A tryptophan on a helix of our target, a GNAT acetyltransferase domain-containing protein from Betaproteobacteria, offers a broad aromatic surface to an approaching antibody. Our binder is an antibody Fv, numbered sequentially along each chain.

The target sequence: MTMTTTTTTTTTTAATTPAAAAAAAIVVGLAGADDLAWANARYADIDFLPSKAADLIAIARVDGVAAGLGRVVAVADGEGELGGMYVLDGFKGLGLARRIIAFLRDNSGCHTLYCLPFAELAALYQSMGFAPVANDTAVPAAVAAKHRWCNSHYGKPVLLLRRGKPTHPHHSHHSHPPHLPQPG

The starting design: VH: EVKLVESGGGLVQPGGSRKLSCAASGFTFSDYYMAWVRQAPGKGPEWVAFIDLFTGEAYYADTVTGRFTISRENAKNTLYLEMSSLRSEDTAMYYCARTLIEGTGPVAMDYWGQGTSVTVSS VL: DVVMTQTPLSLPVSLGDQASISCRSSQSSLSSDGYTFVHWYLQKPGQSPKLLIYKVSNRFSGVPDRFSGSGSGTDFTLKISRVEAEDLGVYFCSQSNGYRYTFGGGTKLEIK

Co-folded model of the target and the binder:
């Protein structure tokens, strides 16, 4: 009987995408409700805190296959922590971390974002607009607590970086420039 | 050595209230997630409440939600459980527990206190 | 909610025997959160539970290597390769999802 084995499959599915691995279709999008279980299984694999449905989670997909994730977790009104960055083995070297950070940065809805990267990742996050928090003590308590905890428990330095709020001094109220005079 | 000592139990009438305390020593209390677990005689343990070490956010079993409040005072190395509207099914030994942490996440409860007994009986 | 079901309820052994205790978790709650770990505890009479195995197979500090854990999906096993008198008591499996915990009903390991 020649019913064979149609390797239908072969189709392709496999064949076309190895070439696309050199030019793979990378899509970053928001996790839906059905993705929370997958995301939290990934966070369990790397011993990160689990996410809740309210967290903003981004998933990078390579030719439709989930390949990496990151999140923004609310830490105060209008303020979030960007973190939970994980690129799965087999998908490293494709720039997924940068794409996930950019997506989250641009879609968080937060006026201020914090991140707590290992020091060797500083250049990546600084290239995305994050900067060190100087002696400013206006950091949400949960972020400060996590920063101290990470530095007491990891064997390498963890930075506290911020993006969003201006750090420039404000003008005093009596130095506002006048408006143009009206005729009359 | 890690030590957790519960107190505040005793006999309570239905509808009554109790506040349990857990004194912690031998570790940096503010660095750990903490929980309350209870165990009725002859039964397995039942998790009651959990408090996040970074945010202080509290989580409760469905059987106690709205009636119990977990809190902590890091300056005093003390965990609390305020219990109200007590029922006979709340009768149990109440344990304070610390969690083992891997990465930033809680896993198992690595140290438990001796427990304090709460009996709800009319 | 996750339900952890242990078998057997009682396991009589002779000292030196191998013992095997099973724990099954319900599927429906695990699949909703995804963040799940399975642990094992021993409770001796008059004592609080003590941690033996966390995250399926990791022995906690000070736990002898005769204890081992295994499993995946919904089925988990604790094995004791050579039972000693200090191993007698009630064993509980547990599942955690970061914020919430569930325990099995226990398996009593006792002398024949």
């Amino acid at each position: 009987m020649t019913m064979t084995t149609t390797t239908t499959t072969t189709t392709t599915t496999a064949a076309t995408t190895p070439a696309a691995a050199a030019a793979a279709a990378i899509v970053v999008g928001l996790a839906g409700a059905d993705d929370l279980a997958w995301a939290n299984a990934r966070y369990a694999d790397i011993d990160f805190l689990p996410s809740k449905a309210a967290d903003l989670i981004a998933i990078a997909r390579v030719d439709g296959v989930a390949a990496g994730l990151g999140r923004v977790v609310a830490v105060a009104d209008g303020e979030g922590e960007l973190g939970g960055m994980y690129v799965l083995d087999g998908f490293k070297g494709l720039g997924l971390a940068r794409r996930i950070i950019a997506f989250l940065r641009d879609n968080s809805g937060c006026h201020t974002l914090y991140c707590l990267p290992f020091a060797e990742l500083a250049a990546l996050y600084q290239s995305m607009g994050f900067a060190p928090v100087a002696n400013d003590t206006a950091v949400p308590a949960a972020v400060a607590a996590k920063h101290r905890w990470c530095n007491s428990h990891y064997g390498k330095p963890v930075l506290l970086l911020r993006r969003g709020k201006p750090t420039h001094p404000h003008h005093s109220h009596h130095s506002h420039p006048p408006h143009l005079p009206q005729p009359g | 050595e890690v030590k957790l000592v519960e107190s505040g139990g005793g006999l309570v009438q239905p509808g009554g209230s109790r506040k349990l305390s857990c004194a912690a020593s031998g570790f940096t209390f503010s660095d750990y997630y903490m929980a309350w677990v209870r165990q009725a005689p002859g039964k397995g343990p039942e998790w009651v409440a959990f408090i996040d070490l970074f945010t202080g956010e509290a989580y409760y079993a469905d059987t106690v939600t709205g009636r119990f409040t977990i809190s902590r005072e890091n300056a005093k190395n003390t965990l609390y459980l305020e219990m109200s509207s007590l029922r006979s099914e709340d009768t149990a030994m109440y344990y304070c527990a610390r969690t083992l942490i891997e990465g930033t996440g809680p896993v198992a409860m690595d140290y438990w206190g001796q427990g304090t007994s709460v009996t709800v009986s009319s | 909610d996750v339900v952890m079901t242990q078998t057997p309820l009682s396991l009589p052994v002779s000292l030196g025997d191998q013992a095997s205790i099973s724990c099954r978790s319900s599927q429906s709650s695990l699949s909703s959160d995804g963040y799940t770990f399975v642990h094992w505890y021993l409770q001796k009479p008059g004592q609080s539970p003590k941690l033996l195995i966390y995250k399926v197979s990791n022995r906690f500090s000070g736990v002898p290597d005769r204890f081992s854990g295994s499993g995946s999906g919904t089925d988990f096993t604790l094995k004791i390769s050579r039972v000693e008198a200090e191993d007698l008591g009630v064993y509980f499996c547990s599942q955690s999802n970061g914020y919430r915990y569930t325990f099995g009903g226990g398996t009593k390991l006792e002398i024949k």

That tryptophan is W149, and the heavy chain gathers around it. The light chain lies along the target helix bearing N40, Y43 and A44, and both chains meet the target loop from D47 to K52. Every structure and binding effect here is computed, and none has been checked by experiment. We compare each mutant with the best design so far.

## Heavy-chain E57V

We begin in CDR-H2, where E57 forms a salt bridge with target K52. Swapping it for valine gives a large predicted loss, and no reliable pose emerges. Valine is short and uncharged, so the missing charge pair is the likely cause.

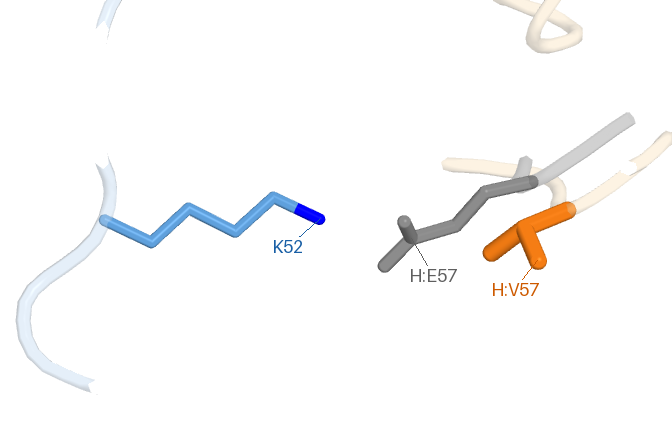
Heavy-chain E57V laid onto the earlier pose beside K52, with the old side chain gray, the new one orange and target residues blue. Dashes in these pictures mark polar contacts in a single prediction; only those that persist from model to model count as bonds in the text.

## Light-chain S31L

S31, in CDR-L1, only grazes target A37. Leucine here is predicted to diminish binding sharply. The model cannot place this mutant with confidence; perhaps the loop needs something small and polar.

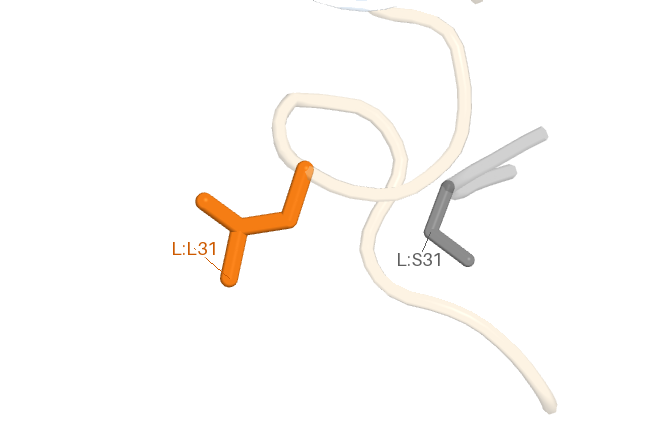
Light-chain S31L on the earlier pose, with no target residue close enough to draw.

## Heavy-chain E102D

In CDR-H3, E102 rests against target D47, one acid beside another. Shortening it to aspartate brings a large predicted loss and leaves the pose uncertain. The swap keeps the negative charge and may give it less freedom to turn away.

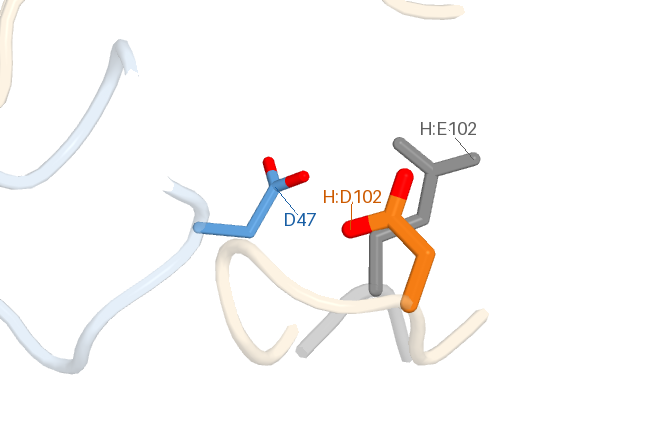
Heavy-chain E102D on the earlier pose, with target D47.

## Heavy-chain T99V

T99, at the base of CDR-H3, makes no lasting contact with the target. Valine is predicted to boost binding, and this mutant becomes the best design so far. V99 makes no lasting contact either, so the interface offers no explanation. Trading a hydroxyl for a methyl might steady the loop from within.

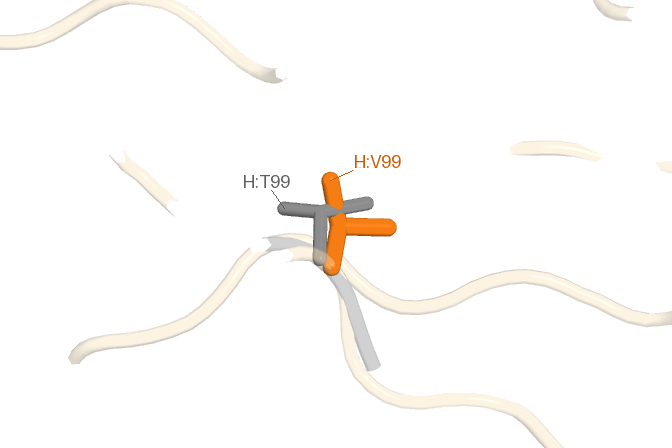
Heavy-chain T99V, with no target residue close enough to draw.

## Light-chain D33E

Back in CDR-L1, D33 brushes target L36, A37 and N40. Lengthening it to glutamate produces a large predicted loss. E33 holds no stable contact, and light-chain Y35 loses its packing on target N40 and Y43 and its hydrogen bond to the F48 backbone. The extra length seems to unsettle the loop.

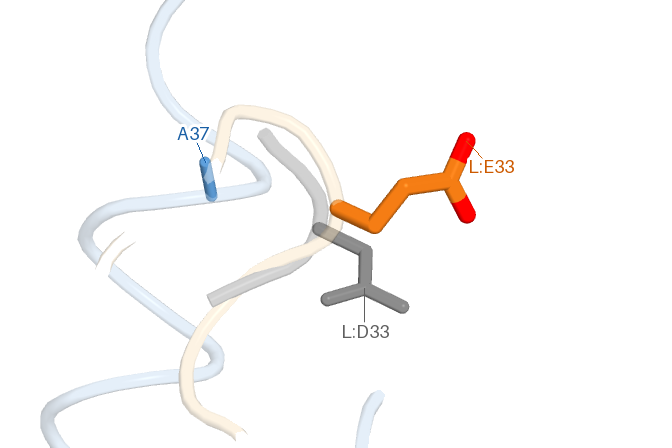
Light-chain D33E, with target A37.

## Light-chain Y35R

Y35 itself lies against target N40, Y43, A44, F48 and P50, and hydrogen bonds to the F48 backbone. With arginine, the predicted loss is large. R35 merely skims target A44 and D45. Around target K52, heavy-chain E57 gains packing while heavy-chain Y59 loses a hydrogen bond. A flexible, charged side chain apparently cannot replace the ring.

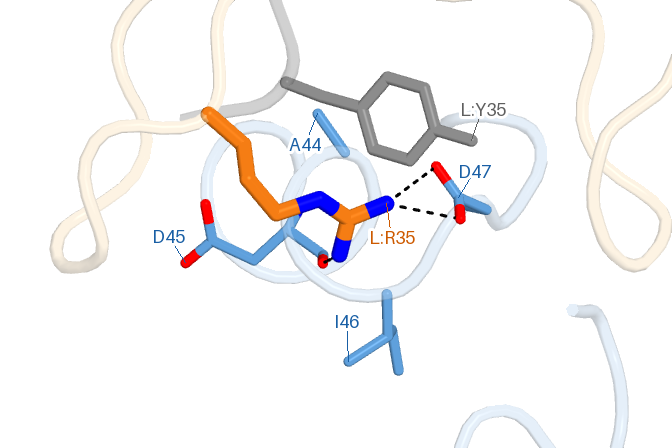
Light-chain Y35R, with the old binder laid onto the new pose beside target A44, D45, I46 and D47.

## Light-chain Y35L

Now the same tyrosine, spanning target N40 to P50, becomes leucine. This is predicted to diminish binding greatly, and no dependable pose results. Leucine is hydrophobic but lacks the flat ring and the hydroxyl, either of which may matter.

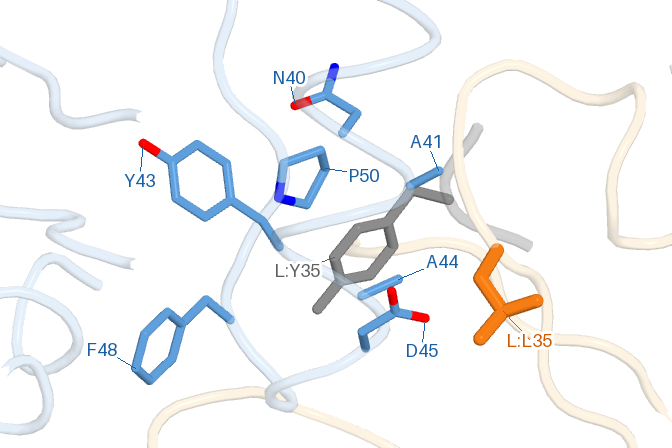
Light-chain Y35L, with target N40, Y43, A44, F48 and P50 among the residues drawn.

## Heavy-chain T55W

T55, in CDR-H2, makes only glancing contact with target A142. Tryptophan brings a large predicted loss. With the pose in doubt, we can only suppose that this spot suits a small side chain.

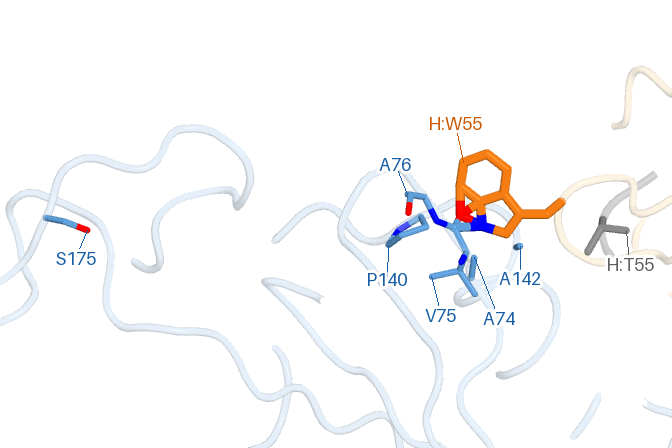
Heavy-chain T55W, with target residues including V75, P140 and A142.

## Light-chain S31F

We return to S31, at the fringe of target A37, and try phenylalanine. The result is a large predicted loss. F31 finds no lasting partner on the target. As with leucine, hydrophobic bulk may disturb CDR-L1 without gaining anything in return.

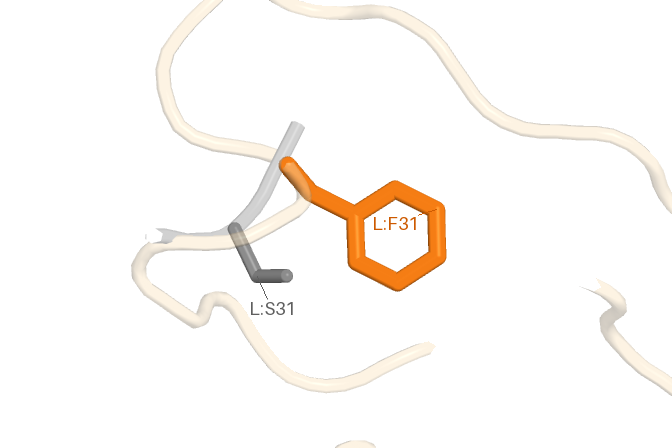
Light-chain S31F, with no target residue close enough to draw.

## Heavy-chain P106S

P106, in CDR-H3, sits against target L49. Serine is predicted to diminish binding, though less severely than the earlier losses. S106 hardly reaches L49, and light-chain Y35 slips off target Y43. Proline probably supplies both a nonpolar surface and a stiffer loop.

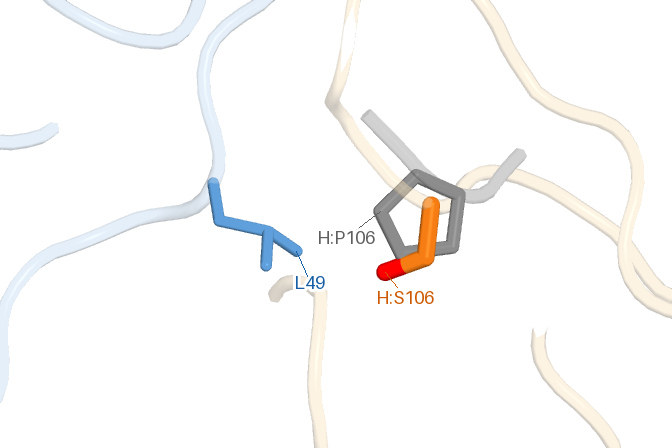
Heavy-chain P106S, with target L49.

## Heavy-chain T104I

Nearby, T104 leans on target W149 and shares a backbone-to-backbone hydrogen bond with D47. Isoleucine yields a predicted gain, so we carry it forward with V99. I104 keeps both contacts and adds target F48 and K146. Elsewhere, heavy-chain D31 gains a hydrogen bond to target H153, light-chain Y35 picks up target L49, and heavy-chain E102 stops pressing on D47. The larger, nonpolar side chain likely fills the space between the target's loop and helix better.

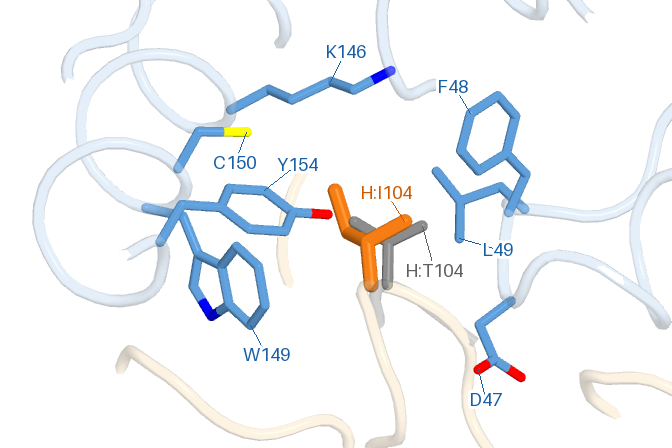
Heavy-chain T104I, with target residues including D47, F48, K146 and W149.

## Heavy-chain F54D

F54, in CDR-H2, nestles among target L49, A145, K146 and W149. Aspartate is predicted to diminish binding steeply, and the model settles on no trustworthy pose. Despite the nearby lysine, this patch appears to want a nonpolar partner, and burying a charge there would be costly.

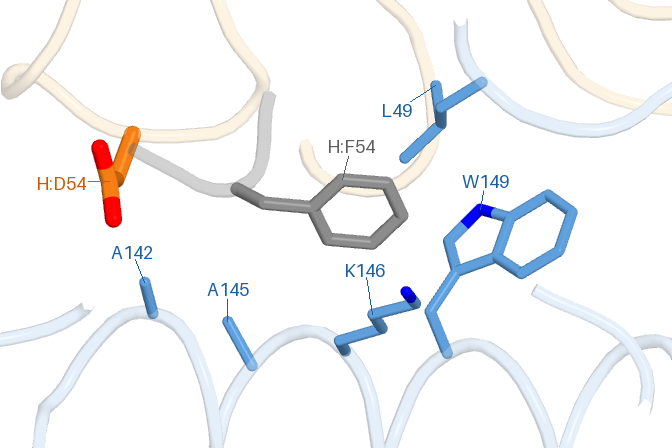
Heavy-chain F54D on the earlier pose, with target L49, A142, A145, K146 and W149.

## Light-chain Y35L in a new background

With heavy-chain I104 present, light-chain Y35 covers target L49 as well as its earlier partners. Leucine again gives a large predicted loss. This time we have a pose: L35 rests on just target A41 and A44, and heavy-chain D31 loses its hydrogen bond to target H153. Leucine seems unable to bridge helix and loop as tyrosine does.

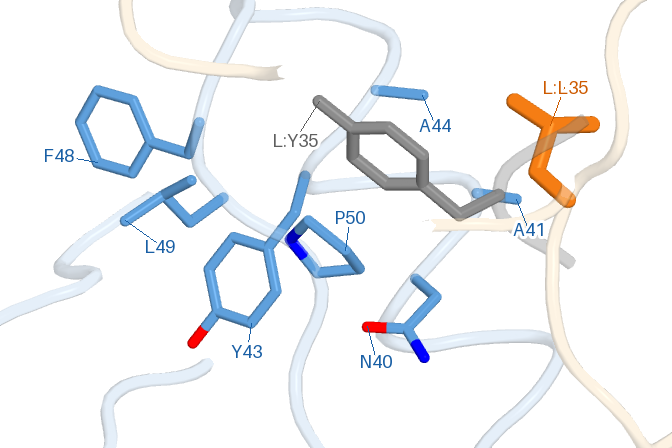
Light-chain Y35L, with target residues including A41, A44, F48 and P50.

## Heavy-chain Y33F

In CDR-H1, Y33 is now only lightly in touch with target L49. Removing its hydroxyl is predicted to boost binding, and F33 joins V99 and I104 in the best design so far. F33 settles against L49 and heavy-chain P106 gains target P50, although heavy-chain Y59 loses its hydrogen bond to target K52. A purely nonpolar ring probably suits the leucine better.

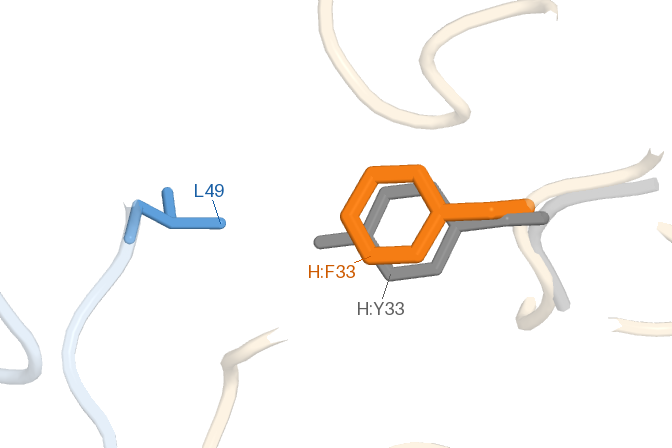
Heavy-chain Y33F, with target L49.

## Heavy-chain T55K

T55 still just skims target A142, and now we try lysine. The predicted loss is large, with no convincing pose. Lysine and tryptophan differ chemically but both outsize threonine, which suggests a limit on size.

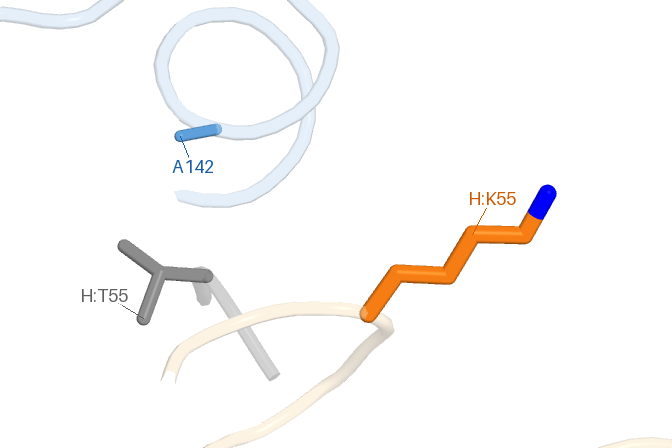
Heavy-chain T55K on the earlier pose, with target A142.

## Light-chain D33Q

In the best design so far, D33 hydrogen bonds through its backbone to target N40. Glutamine gives a predicted loss. Q33 only brushes target A37 and N40. Light-chain Y35 loses target Y43 and its bond to the F48 backbone, and heavy-chain P106 leaves target P50. Since glutamate also disturbs Y35, length looks like the shared problem, whatever the charge.

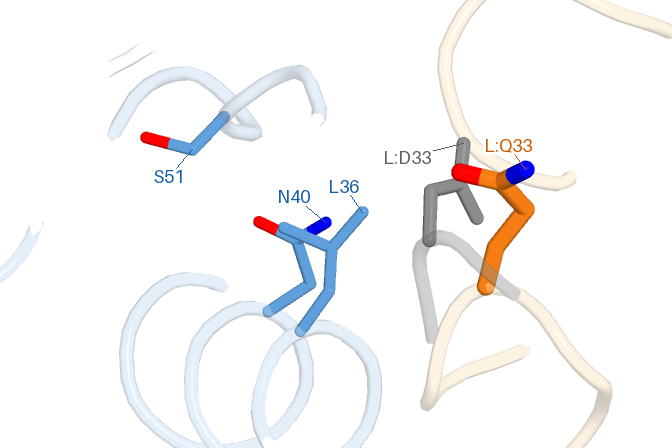
Light-chain D33Q, with target L36, N40 and S51.

## Heavy-chain G103F

G103, in CDR-H3, makes faint contact with target D47, W149 and Y154. Phenylalanine is predicted to diminish binding heavily. F103 does pack against target D47, F48, F118 and Y154, and heavy-chain G105 gains a backbone hydrogen bond with D47. But light-chain D33 loses its bond to target N40, and light-chain Y35 loses Y43 and its bond to F48. The new ring may shift the antibody at the light chain's expense.

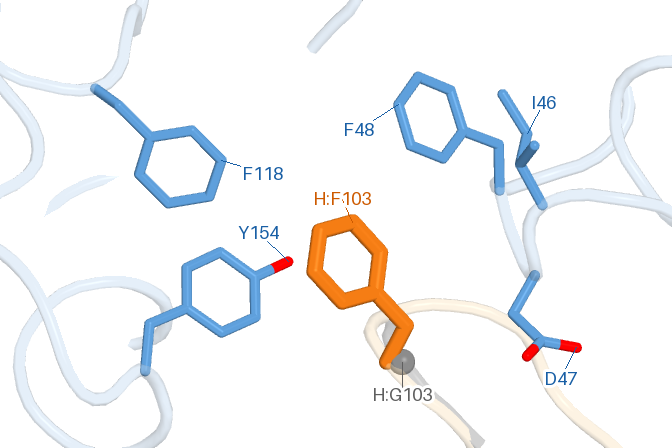
Heavy-chain G103F, with target I46, D47, F48, F118 and Y154.

## What this target wants

The best design overall carries heavy-chain Y33F+T99V+T104I. It shows a large predicted gain over the start, with a confidently modeled interface.

The final design: VH: EVKLVESGGGLVQPGGSRKLSCAASGFTFSDYFMAWVRQAPGKGPEWVAFIDLFTGEAYYADTVTGRFTISRENAKNTLYLEMSSLRSEDTAMYYCARVLIEGIGPVAMDYWGQGTSVTVSS VL: DVVMTQTPLSLPVSLGDQASISCRSSQSSLSSDGYTFVHWYLQKPGQSPKLLIYKVSNRFSGVPDRFSGSGSGTDFTLKISRVEAEDLGVYFCSQSNGYRYTFGGGTKLEIK

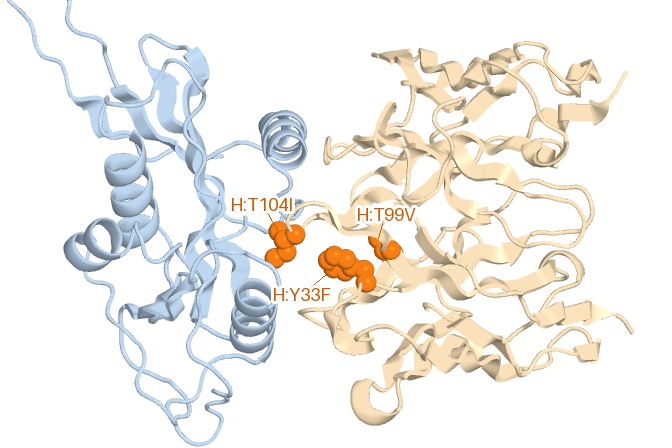
The final complex, with the target pale blue, the binder pale orange and the changed side chains as orange spheres.

The predictions favor nonpolar heavy-chain side chains around target W149 and L49: phenylalanine at 33 and 54, and isoleucine at 104. Heavy-chain D31, L53 and I101 also cover W149, though no mutant tests them. In CDR-H3, the models prefer valine at 99, glycine at 103 and proline at 106.

On the light chain, they favor tyrosine at 35, spanning the target's helix and loop and bonding to the F48 backbone, with a short aspartate at 33 that appears to support it. Salt bridges join heavy-chain E57 to target K52 and the untested light-chain K55 to target D47.

The predictions argue against removing the charge at heavy-chain 57, placing an acid at heavy-chain 54 or shortening heavy-chain E102. They also disfavor extra bulk at heavy-chain 55 and 103 or light-chain 31 and 33. Above all, they favor small steps toward nonpolar packing in the heavy chain that leave light-chain Y35 seated.